Minibinder edits on a Roadblock/LAMTOR2 domain-containing protein

The chemical problem at this site was its mixture. One part was a helix face of small and greasy residues, broken up by serines, with a charge near each end. Beside it ran an N-terminal stretch carrying a few large hydrophobic side chains next to charged ones, and a short loop with an exposed acid. A binder had to cover the greasy parts and still answer the charges and the open backbone. The target was a Roadblock/LAMTOR2 domain-containing protein from Gammaproteobacteria, and the sequence used may be only one domain of it. The binder was a 63-residue minibinder made of three helices.

Target sequence: MNNKLFQMESRVKPSDKFVTLSSEILHELVHTTSGVDGVLLASTDGFEVNSIFQKNYDGGKLSAVGSSILALVQALTAEAQLTGCRSVILDAENGKIMISSVPNEHQPMIVIVVTKQQVLLGQIMHGMNKAINALVELDKNCHV

Starting binder sequence: MSEEARQAIRRHRNLVENGLPEIAIELAKLFIAVFGLGDSPRLKEMTQTFKDIIAYVKEIRAQ

Backbone model:
């Protein structure tokens, strides 16, 4: 039995500089995109890096579940001979959740956005893509 | 062990640490079903990794 299965890896944390500057990027997404109830930046392993919530959300649970959902969908799309699955959209009766890859060179991450139901999906996607591009550039500039 | 398998282990550890062990088990079962659609050495490693995760999470919960 692998009794030590969960004990084998230490976490790599982003720098304080990355965390501080990523907050500005997430704030811009929230302020320039109508209908956003929350934005969450997490590692691909499901560890919360930063968040801006307009409602009371559990960022740790959202990070852990969201990272696993994206990984599962990526595994599924590979079986359909698709590559580069970038995002998942969950459309609920009272809102939407979007989970997207942040393809940082040094610290790959995910972004999770929670929105109201009455949103312009194209504008949410545009705001997310703008934020993702900014985060990828920040990762390049913050890594030594 | 592949980096893909290591990432899977870390994700499921985070699920358990966030108080979601039942979700960790059910997601692992879904990964097994998806990876079981193929028959490569990589897919066999991933299938076994998630089986090991299920066994370990059940062992932790029994304590």
């Amino acid at each position: 039995m692998n009794n030590k299965l969960f004990q084998m890896e230490s976490r790599v944390k982003p720098s304080d500089k990355f965390v501080t500057l990523s907050s500005e990027i997430l704030h811009e997404l929230v302020h320039t995109t109508s209908g956003v109830d929350g934005v969450l930046l997490a590692s691909t392993d499901g560890f919360e890096v930063n968040s801006i919530f307009q409602k009371n959300y559990d960022g740790g649970k959202l990070s852990a579940v969201g990272s696993s959902i994206l990984a599962l969908v990526q595994a599924l799309t590979a079986e359909a001979q698709l590559t580069g699955c970038r995002s998942v959209i969950l459309d609920a009766e009272n809102g939407k959740i979007m989970i997207s890859s942040v393809p940082n060179e040094h610290q790959p991450m995910i972004v999770i956005v929670v929105t109201k139901q009455q949103v312009l999906l194209g504008q949410i996607m545009h705001g997310m893509n703008k934020a993702i591009n900014a985060l990828v550039e920040l990762d390049k500039n913050c890594h030594v | 062990m592949s980096e893909e398998a290591r990432q899977a282990i870390r994700r499921h550890r985070n699920l358990v640490e966030n108080g979601l062990p039942e979700i960790a088990i059910e997601l692992a079962k879904l990964f097994i079903a998806v990876f079981g659609l193929g028959d490569s050495p990589r897919l066999k490693e991933m299938t076994q990794t998630f089986k090991d995760i299920i066994a370990y999470v059940k062992e932790i919960r029994a304590q």

In the starting model, binder helix 1 crossed the middle of the site. Its R6 and R10 formed salt bridges with the target's E9, and R10 formed another with the target's D45. Helix 2 ran along the target's L72, A75 and E79, and helix 3 covered the target's L5 and F6. Nothing here was measured in a lab: the structures were computed, and each effect was called from how a structure prediction model scored the interface.

The first candidate carried N to T at position 14, in helix 1, and computed binding went up, so it became the template. N14 had hydrogen-bonded to the backbone of the target's D45. T14 kept that bond and also lay against the target's G46 and A64. Threonine's methyl group probably suited these small neighbors better than asparagine's fully polar end.

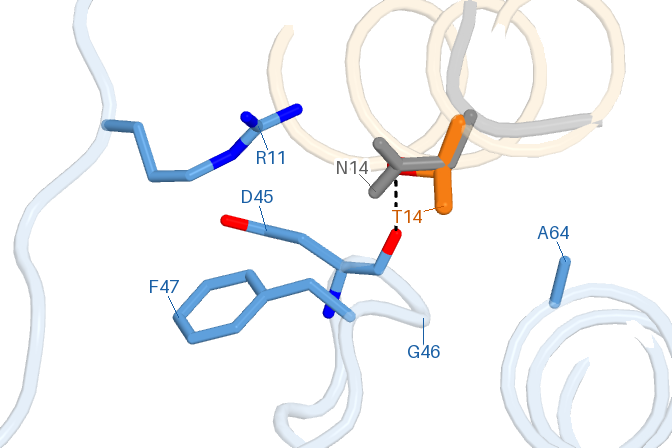
Close-up of N to T at position 14, with the old side chain gray, the new one orange and the target's R11, D45, G46, F47 and A64 blue. Here and below, any dashes link polar atoms that lie close in one sampled model; the text counts only contacts that most of the models share.

The next candidate had L to F at position 27, in helix 2. Computed binding hardly moved, and the template stayed as it was. L27 had only grazed the target's S68 and L72, while F27 rested on V65, S68, I69 and L72. The larger aromatic ring explains the wider contact, but not why it brought no predicted gain here.

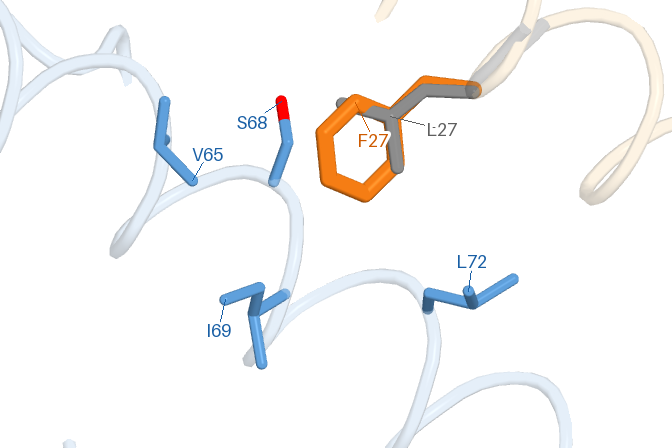
Close-up of L to F at position 27, with the target's V65, S68, I69 and L72.

Two edits came together in the following candidate: M to K at position 1, in the leading loop, and D to R at position 52, in helix 3. The computed result was level with the template, which was kept. K1 made only a slight contact with the target's L5, much as M1 had with M8. R52 rested on L5 more fully than D52 had, perhaps simply because arginine is longer.

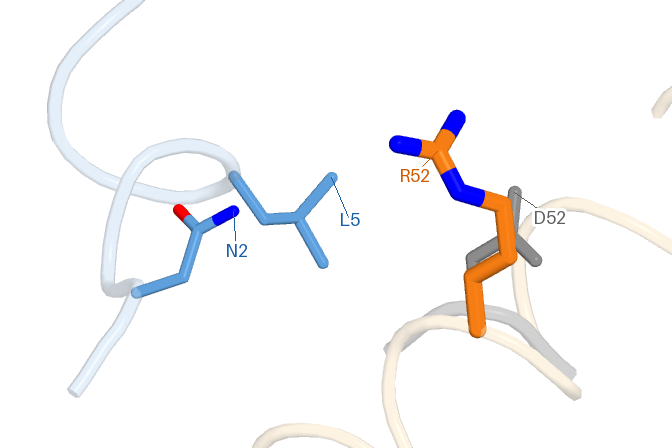
Close-up of D to R at position 52, with the target's N2 and L5.

Another candidate paired K to E at position 29 with F to Y at position 35, both in helix 2. It showed a predicted gain and became the template. Position 29 had no steady contact with the target before or after, and both F35 and Y35 sat against the target's A75. The contacts do not explain the gain, and the two edits were not separated.

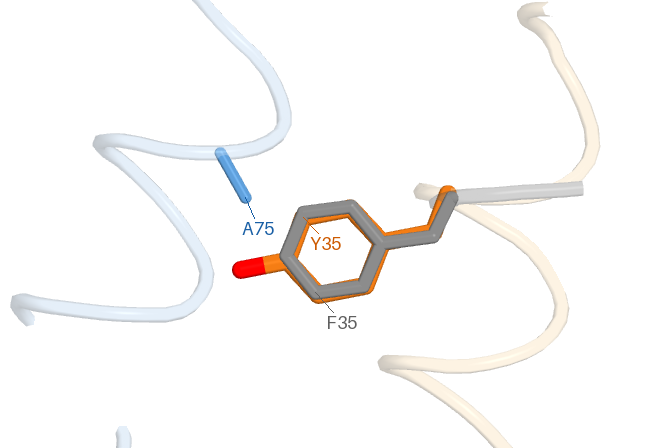
Close-up of F to Y at position 35, with the target's A75.

The candidate after that combined N to E at position 18, near the end of helix 1, with Y to E at position 56, in helix 3. Computed binding went up again, and both edits were carried forward. E18 touched the target's G60 and K61, though it also sat near the like charge of D58. Y56 had covered M1, N2, N3, L5 and F6 and bonded to the backbone of N3. E56 gave up M1 and N2 but bonded to the backbone of K4, L5 and F6. Attraction between E18 and the positive K61 may have helped, but the pair cannot be divided.

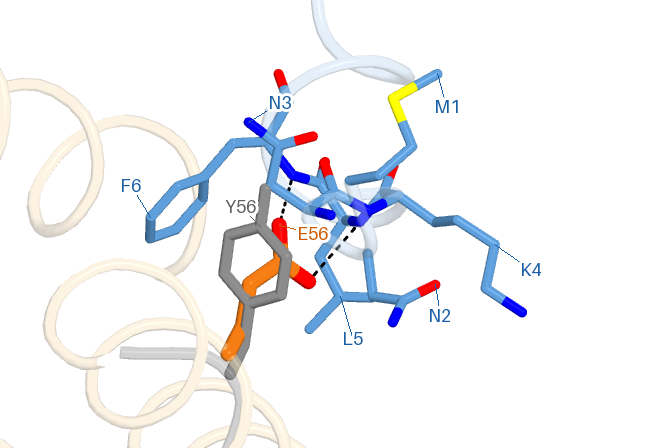
Close-up of Y to E at position 56, with the target's M1, N2, N3, K4, L5 and F6.

Next came R to Y at position 13 together with E to L at position 17, both in helix 1. There was a large predicted loss, and the template was unchanged. R13 had hydrogen-bonded to the backbone of the target's F6 and E9 and lain against both, despite the nearby positive charge of the target's R11. E17 had formed a salt bridge with that same R11. The model did not settle on a binding arrangement for the variant, so its new contacts cannot be read. The edits removed two charged side chains at once, which may be why so much was lost.

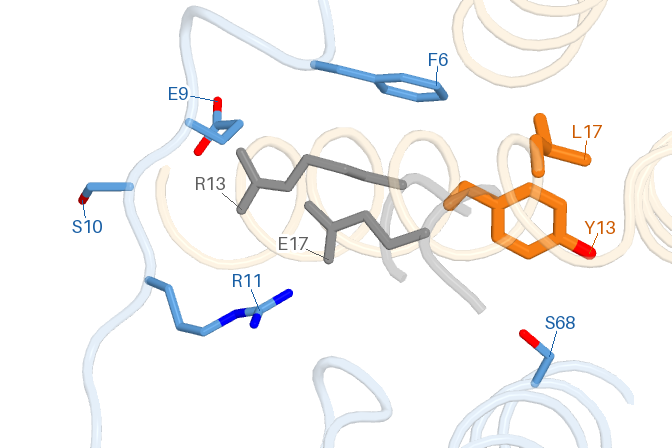
Close-up of R to Y at position 13 and E to L at position 17, with the variant laid onto the earlier design's pose and the target's F6, E9, S10, R11 and S68 shown.

A further candidate changed Y to E at position 35, in helix 2, and D to W at position 52, in helix 3. Computed binding went down sharply, and the template stayed. E35 still rested on the target's A75, W52 made no more than a light contact with L5, and the binder's T14 lost its contact with F47. A charge set against a nonpolar alanine may have been unfavorable, but these small shifts do not account for a loss of that size, and either edit could have caused it.

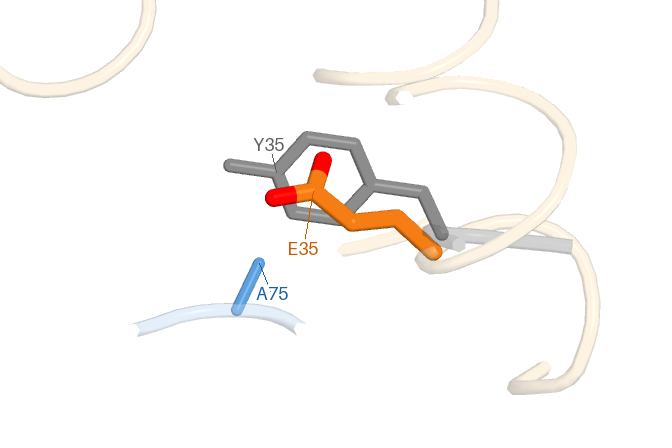
Close-up of Y to E at position 35, with the target's A75.

R to G at position 6 and R to E at position 11, both in helix 1, were tried as a pair. The predicted loss was large, and neither edit was kept. R6 had made a salt bridge with the target's E9, and the binder's R11 had lain across D45, S67 and A71. No trustworthy arrangement was computed for the variant. Glycine offers E9 no charge, and a glutamate near D45 would place two acids close together, so both edits may have hurt.

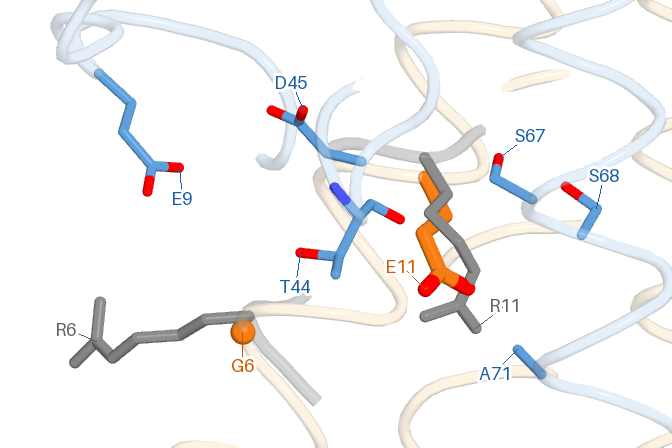
Close-up of R to E at position 11 and R to G at position 6, with the target's E9, T44, D45, S67, S68 and A71.

R to L at position 13 was then tested alone. Computed binding again fell a long way, and the template held. The leucine variant gave no dependable pose either. Because nothing else had changed, this loss belongs to position 13 itself. Leucine has neither the charge nor the hydrogen-bonding ability that arginine had used beside F6 and E9, which is the likely reason.

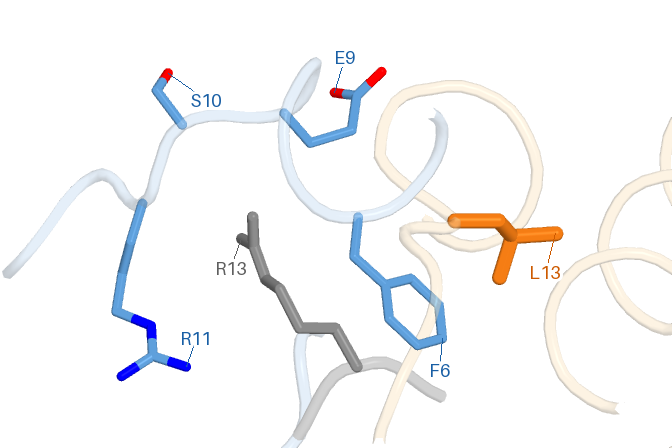
Close-up of R to L at position 13, with the variant laid onto the earlier design's pose and the target's F6, E9, S10 and R11 shown.

The same position came up once more, this time as R to P at position 13 alongside Q to M at position 7. The result was another large predicted loss, with no change to the template. Q7 had made only a faint contact with the target's T44, whereas R13 had its bonds to the backbone of F6 and E9. The binding arrangement was again unresolved. Proline's side chain, like leucine's, has no charge and cannot hydrogen-bond, which may explain much of the fall, although M7 was not tested separately.

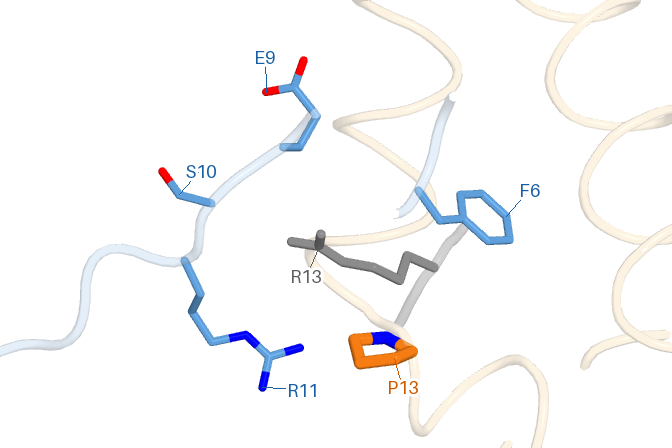
Close-up of R to P at position 13, with the variant laid onto the earlier design's pose and the target's F6, E9, S10 and R11 shown.

In the next candidate, R to M at position 11 was joined by L to A at position 43, at the start of helix 3. Computed binding went down, and the template was retained. M11 still covered the target's D45 and A71, with S68 in place of S67. A43 only brushed E79, where L43 had rested on it. Methionine brings no positive charge to D45 and alanine is smaller than leucine, so either change could have contributed.

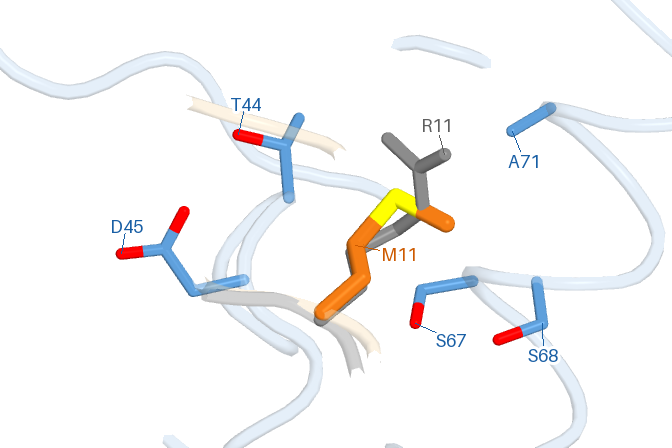
Close-up of R to M at position 11, with the target's T44, D45, S67, S68 and A71.

L to M at position 37, at the end of helix 2, was a single edit. It left computed binding essentially where it was, so the template did not change. Both L37 and M37 lay against the target's E79. The two side chains are similar in size and both nonpolar, which fits the flat result.

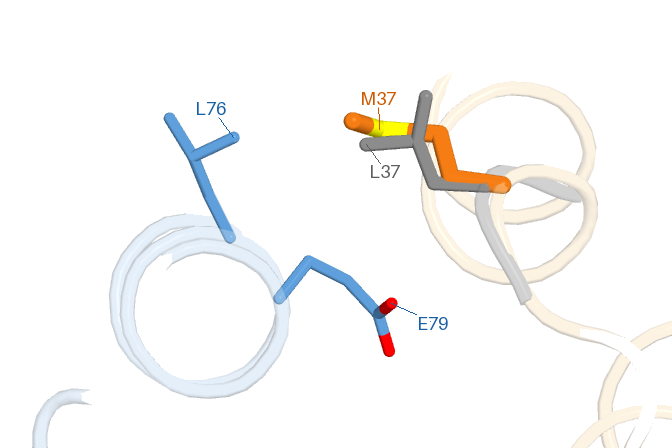
Close-up of L to M at position 37, with the target's L76 and E79.

Another helix 1 pair followed, R to L at position 11 and E to I at position 18. It brought a large predicted loss, and the template stayed in place. The binder's R11 had covered D45, S67 and A71, and E18 had touched G60 and K61. The variant's pose was too uncertain to interpret. Both edits replaced a charged side chain with a greasy one beside charged target residues, a plausible cause that cannot be assigned to one position.

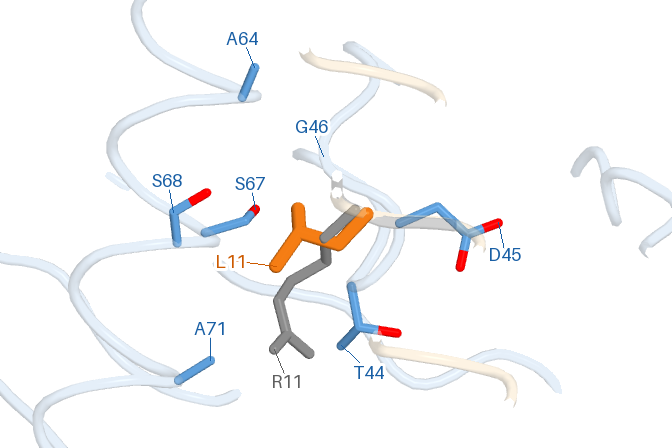
Close-up of R to L at position 11, with the target's T44, D45, G46, A64, S67, S68 and A71.

R to L at position 6, tried alone, gave a predicted loss, though not one of the largest, and the template was kept. R6 had paired with the target's E9, and L6 scarcely reached it. The binder's I9 and R13 also lost their contacts with E9, while M1 gained one with M8. Leucine cannot form a salt bridge with E9, which probably accounts for much of the drop.

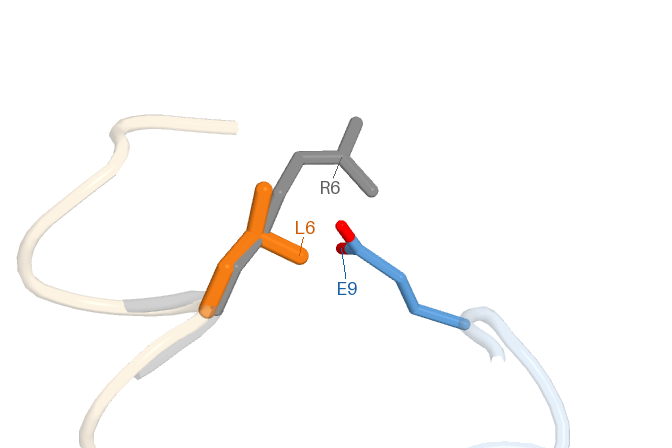
Close-up of R to L at position 6, with the target's E9.

L to F at position 27 then returned, now on a template that also held E18, E29, Y35 and E56. This time computed binding went up, and F27 was carried forward. L27 had just touched S68, while F27 spread over V65, S68, I69 and L72, and the binder's F31 gained contact with A75. The aromatic ring offers more nonpolar surface for this face. Since the same edit had been neutral earlier, its value seems to depend on the surrounding design, in a way the contacts do not explain.

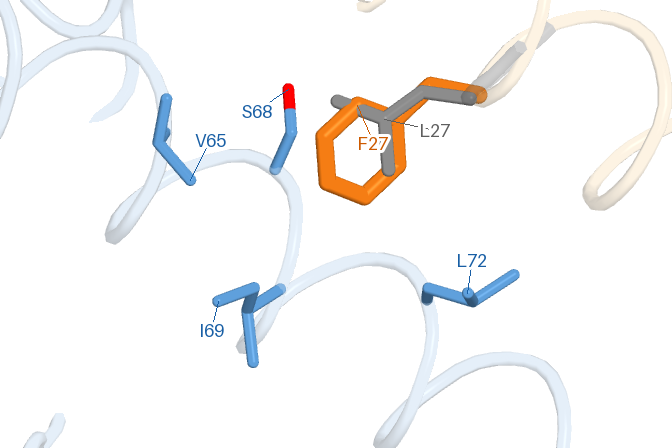
Close-up of L to F at position 27, with the target's V65, S68, I69 and L72.

Q to A at position 7, in helix 1, was combined with F to H at position 50, in helix 3. The pair showed a predicted gain and became the template. Neither position had steady contact with the target before or after. Elsewhere, R13 gained a hydrogen bond to the backbone of S10, and T14 lost its contact with F47. Nothing at the edited positions explains the gain, and the edits were not separated.

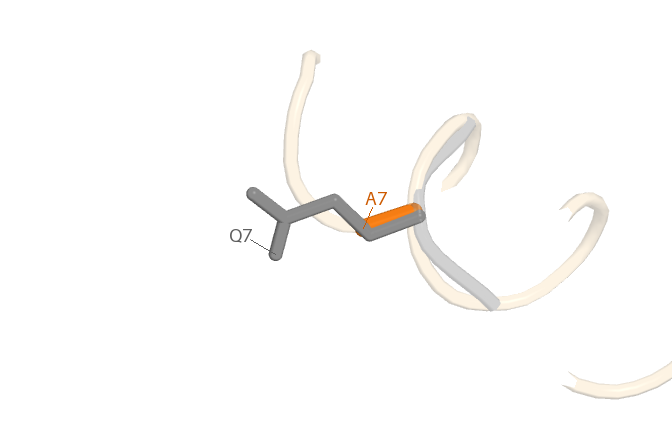
Close-up of Q to A at position 7, where no target residue is close enough to be drawn.

L to S at position 20, in the loop after helix 1, was a lone edit, and computed binding went down. The template was not replaced. L20 had rested on the target's K61, and S20 made no steady contact. E18 lost a hydrogen bond from its own backbone to K61, and R13 lost its bond to the backbone of S10, although T14 gained one to the target's R11. Serine is smaller and more polar than leucine, so it probably could not replace that cover over K61.

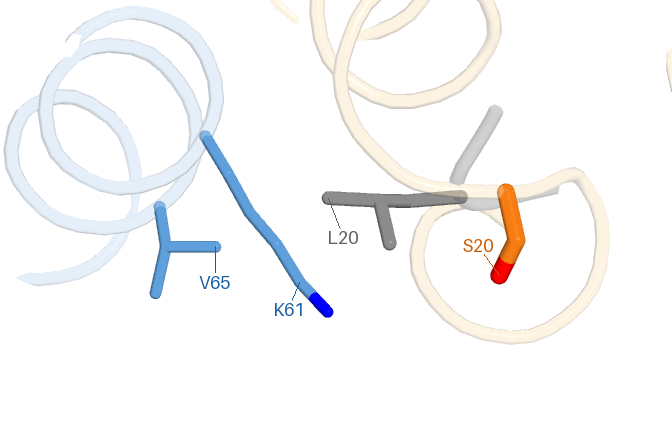
Close-up of L to S at position 20, with the target's K61 and V65.

The last candidate joined R to I at position 10, in helix 1, with L to Y at position 37, in helix 2. It suffered a large predicted loss, and the template stood. R10 had formed salt bridges with both E9 and D45, and I10 kept only a contact with D45. Y37 touched E79 more weakly than L37 had. Isoleucine has no charge to offer the two acids, the likeliest reason, though Y37 may have added to the loss.

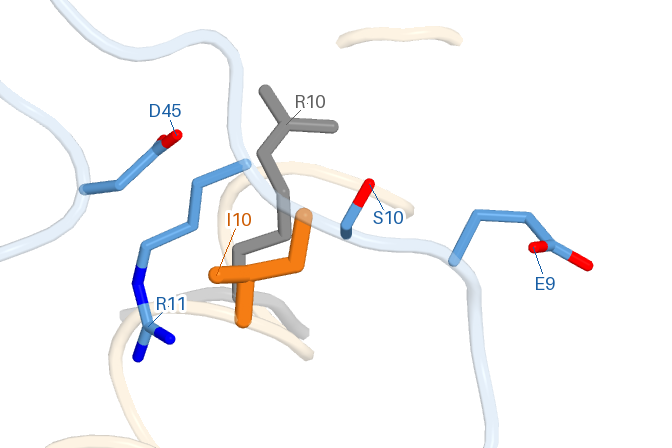
Close-up of R to I at position 10, with the target's E9, S10, R11 and D45.

The overall best was therefore the template completed by A7 and H50, which also carried T14, E18, F27, E29, Y35 and E56. Against the starting design it showed a large predicted gain.

Final binder sequence: MSEEARAAIRRHRTLVEEGLPEIAIEFAELFIAVYGLGDSPRLKEMTQTHKDIIAEVKEIRAQ

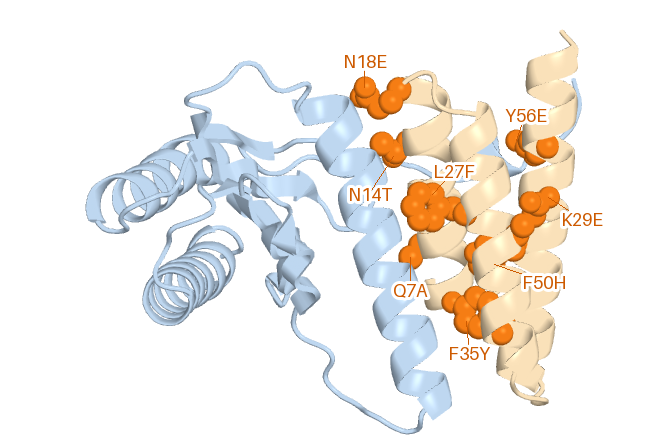
The whole final complex, with the target pale blue, the binder pale orange and the side chains that differ from the start shown as orange spheres.

Taken together, the predictions favor a binder whose first helix presents arginines to the target's N-terminal stretch and the loop at D45. Position 13 had the clearest need: tyrosine, leucine and proline all brought large predicted losses, and leucine did so alone. Position 6 favored arginine facing E9, since leucine alone was worse. Arginine also looked best at positions 10 and 11, near D45, but every replacement there came with a second edit, so that advice is less certain. Threonine suited position 14, beside G46 and A64.

Along the target's helix, the predictions favor greasy side chains: phenylalanine at position 27, at least in the later template, leucine at position 20 over K61, and leucine or methionine at position 37 by E79. Glutamate at positions 18 and 56 arrived in a favorable pair, so neither can be credited alone. The main things to avoid are uncharged side chains in place of R6 or R13 and a small polar one at position 20. More tentatively, the predictions also count against an acid at position 11 or 35.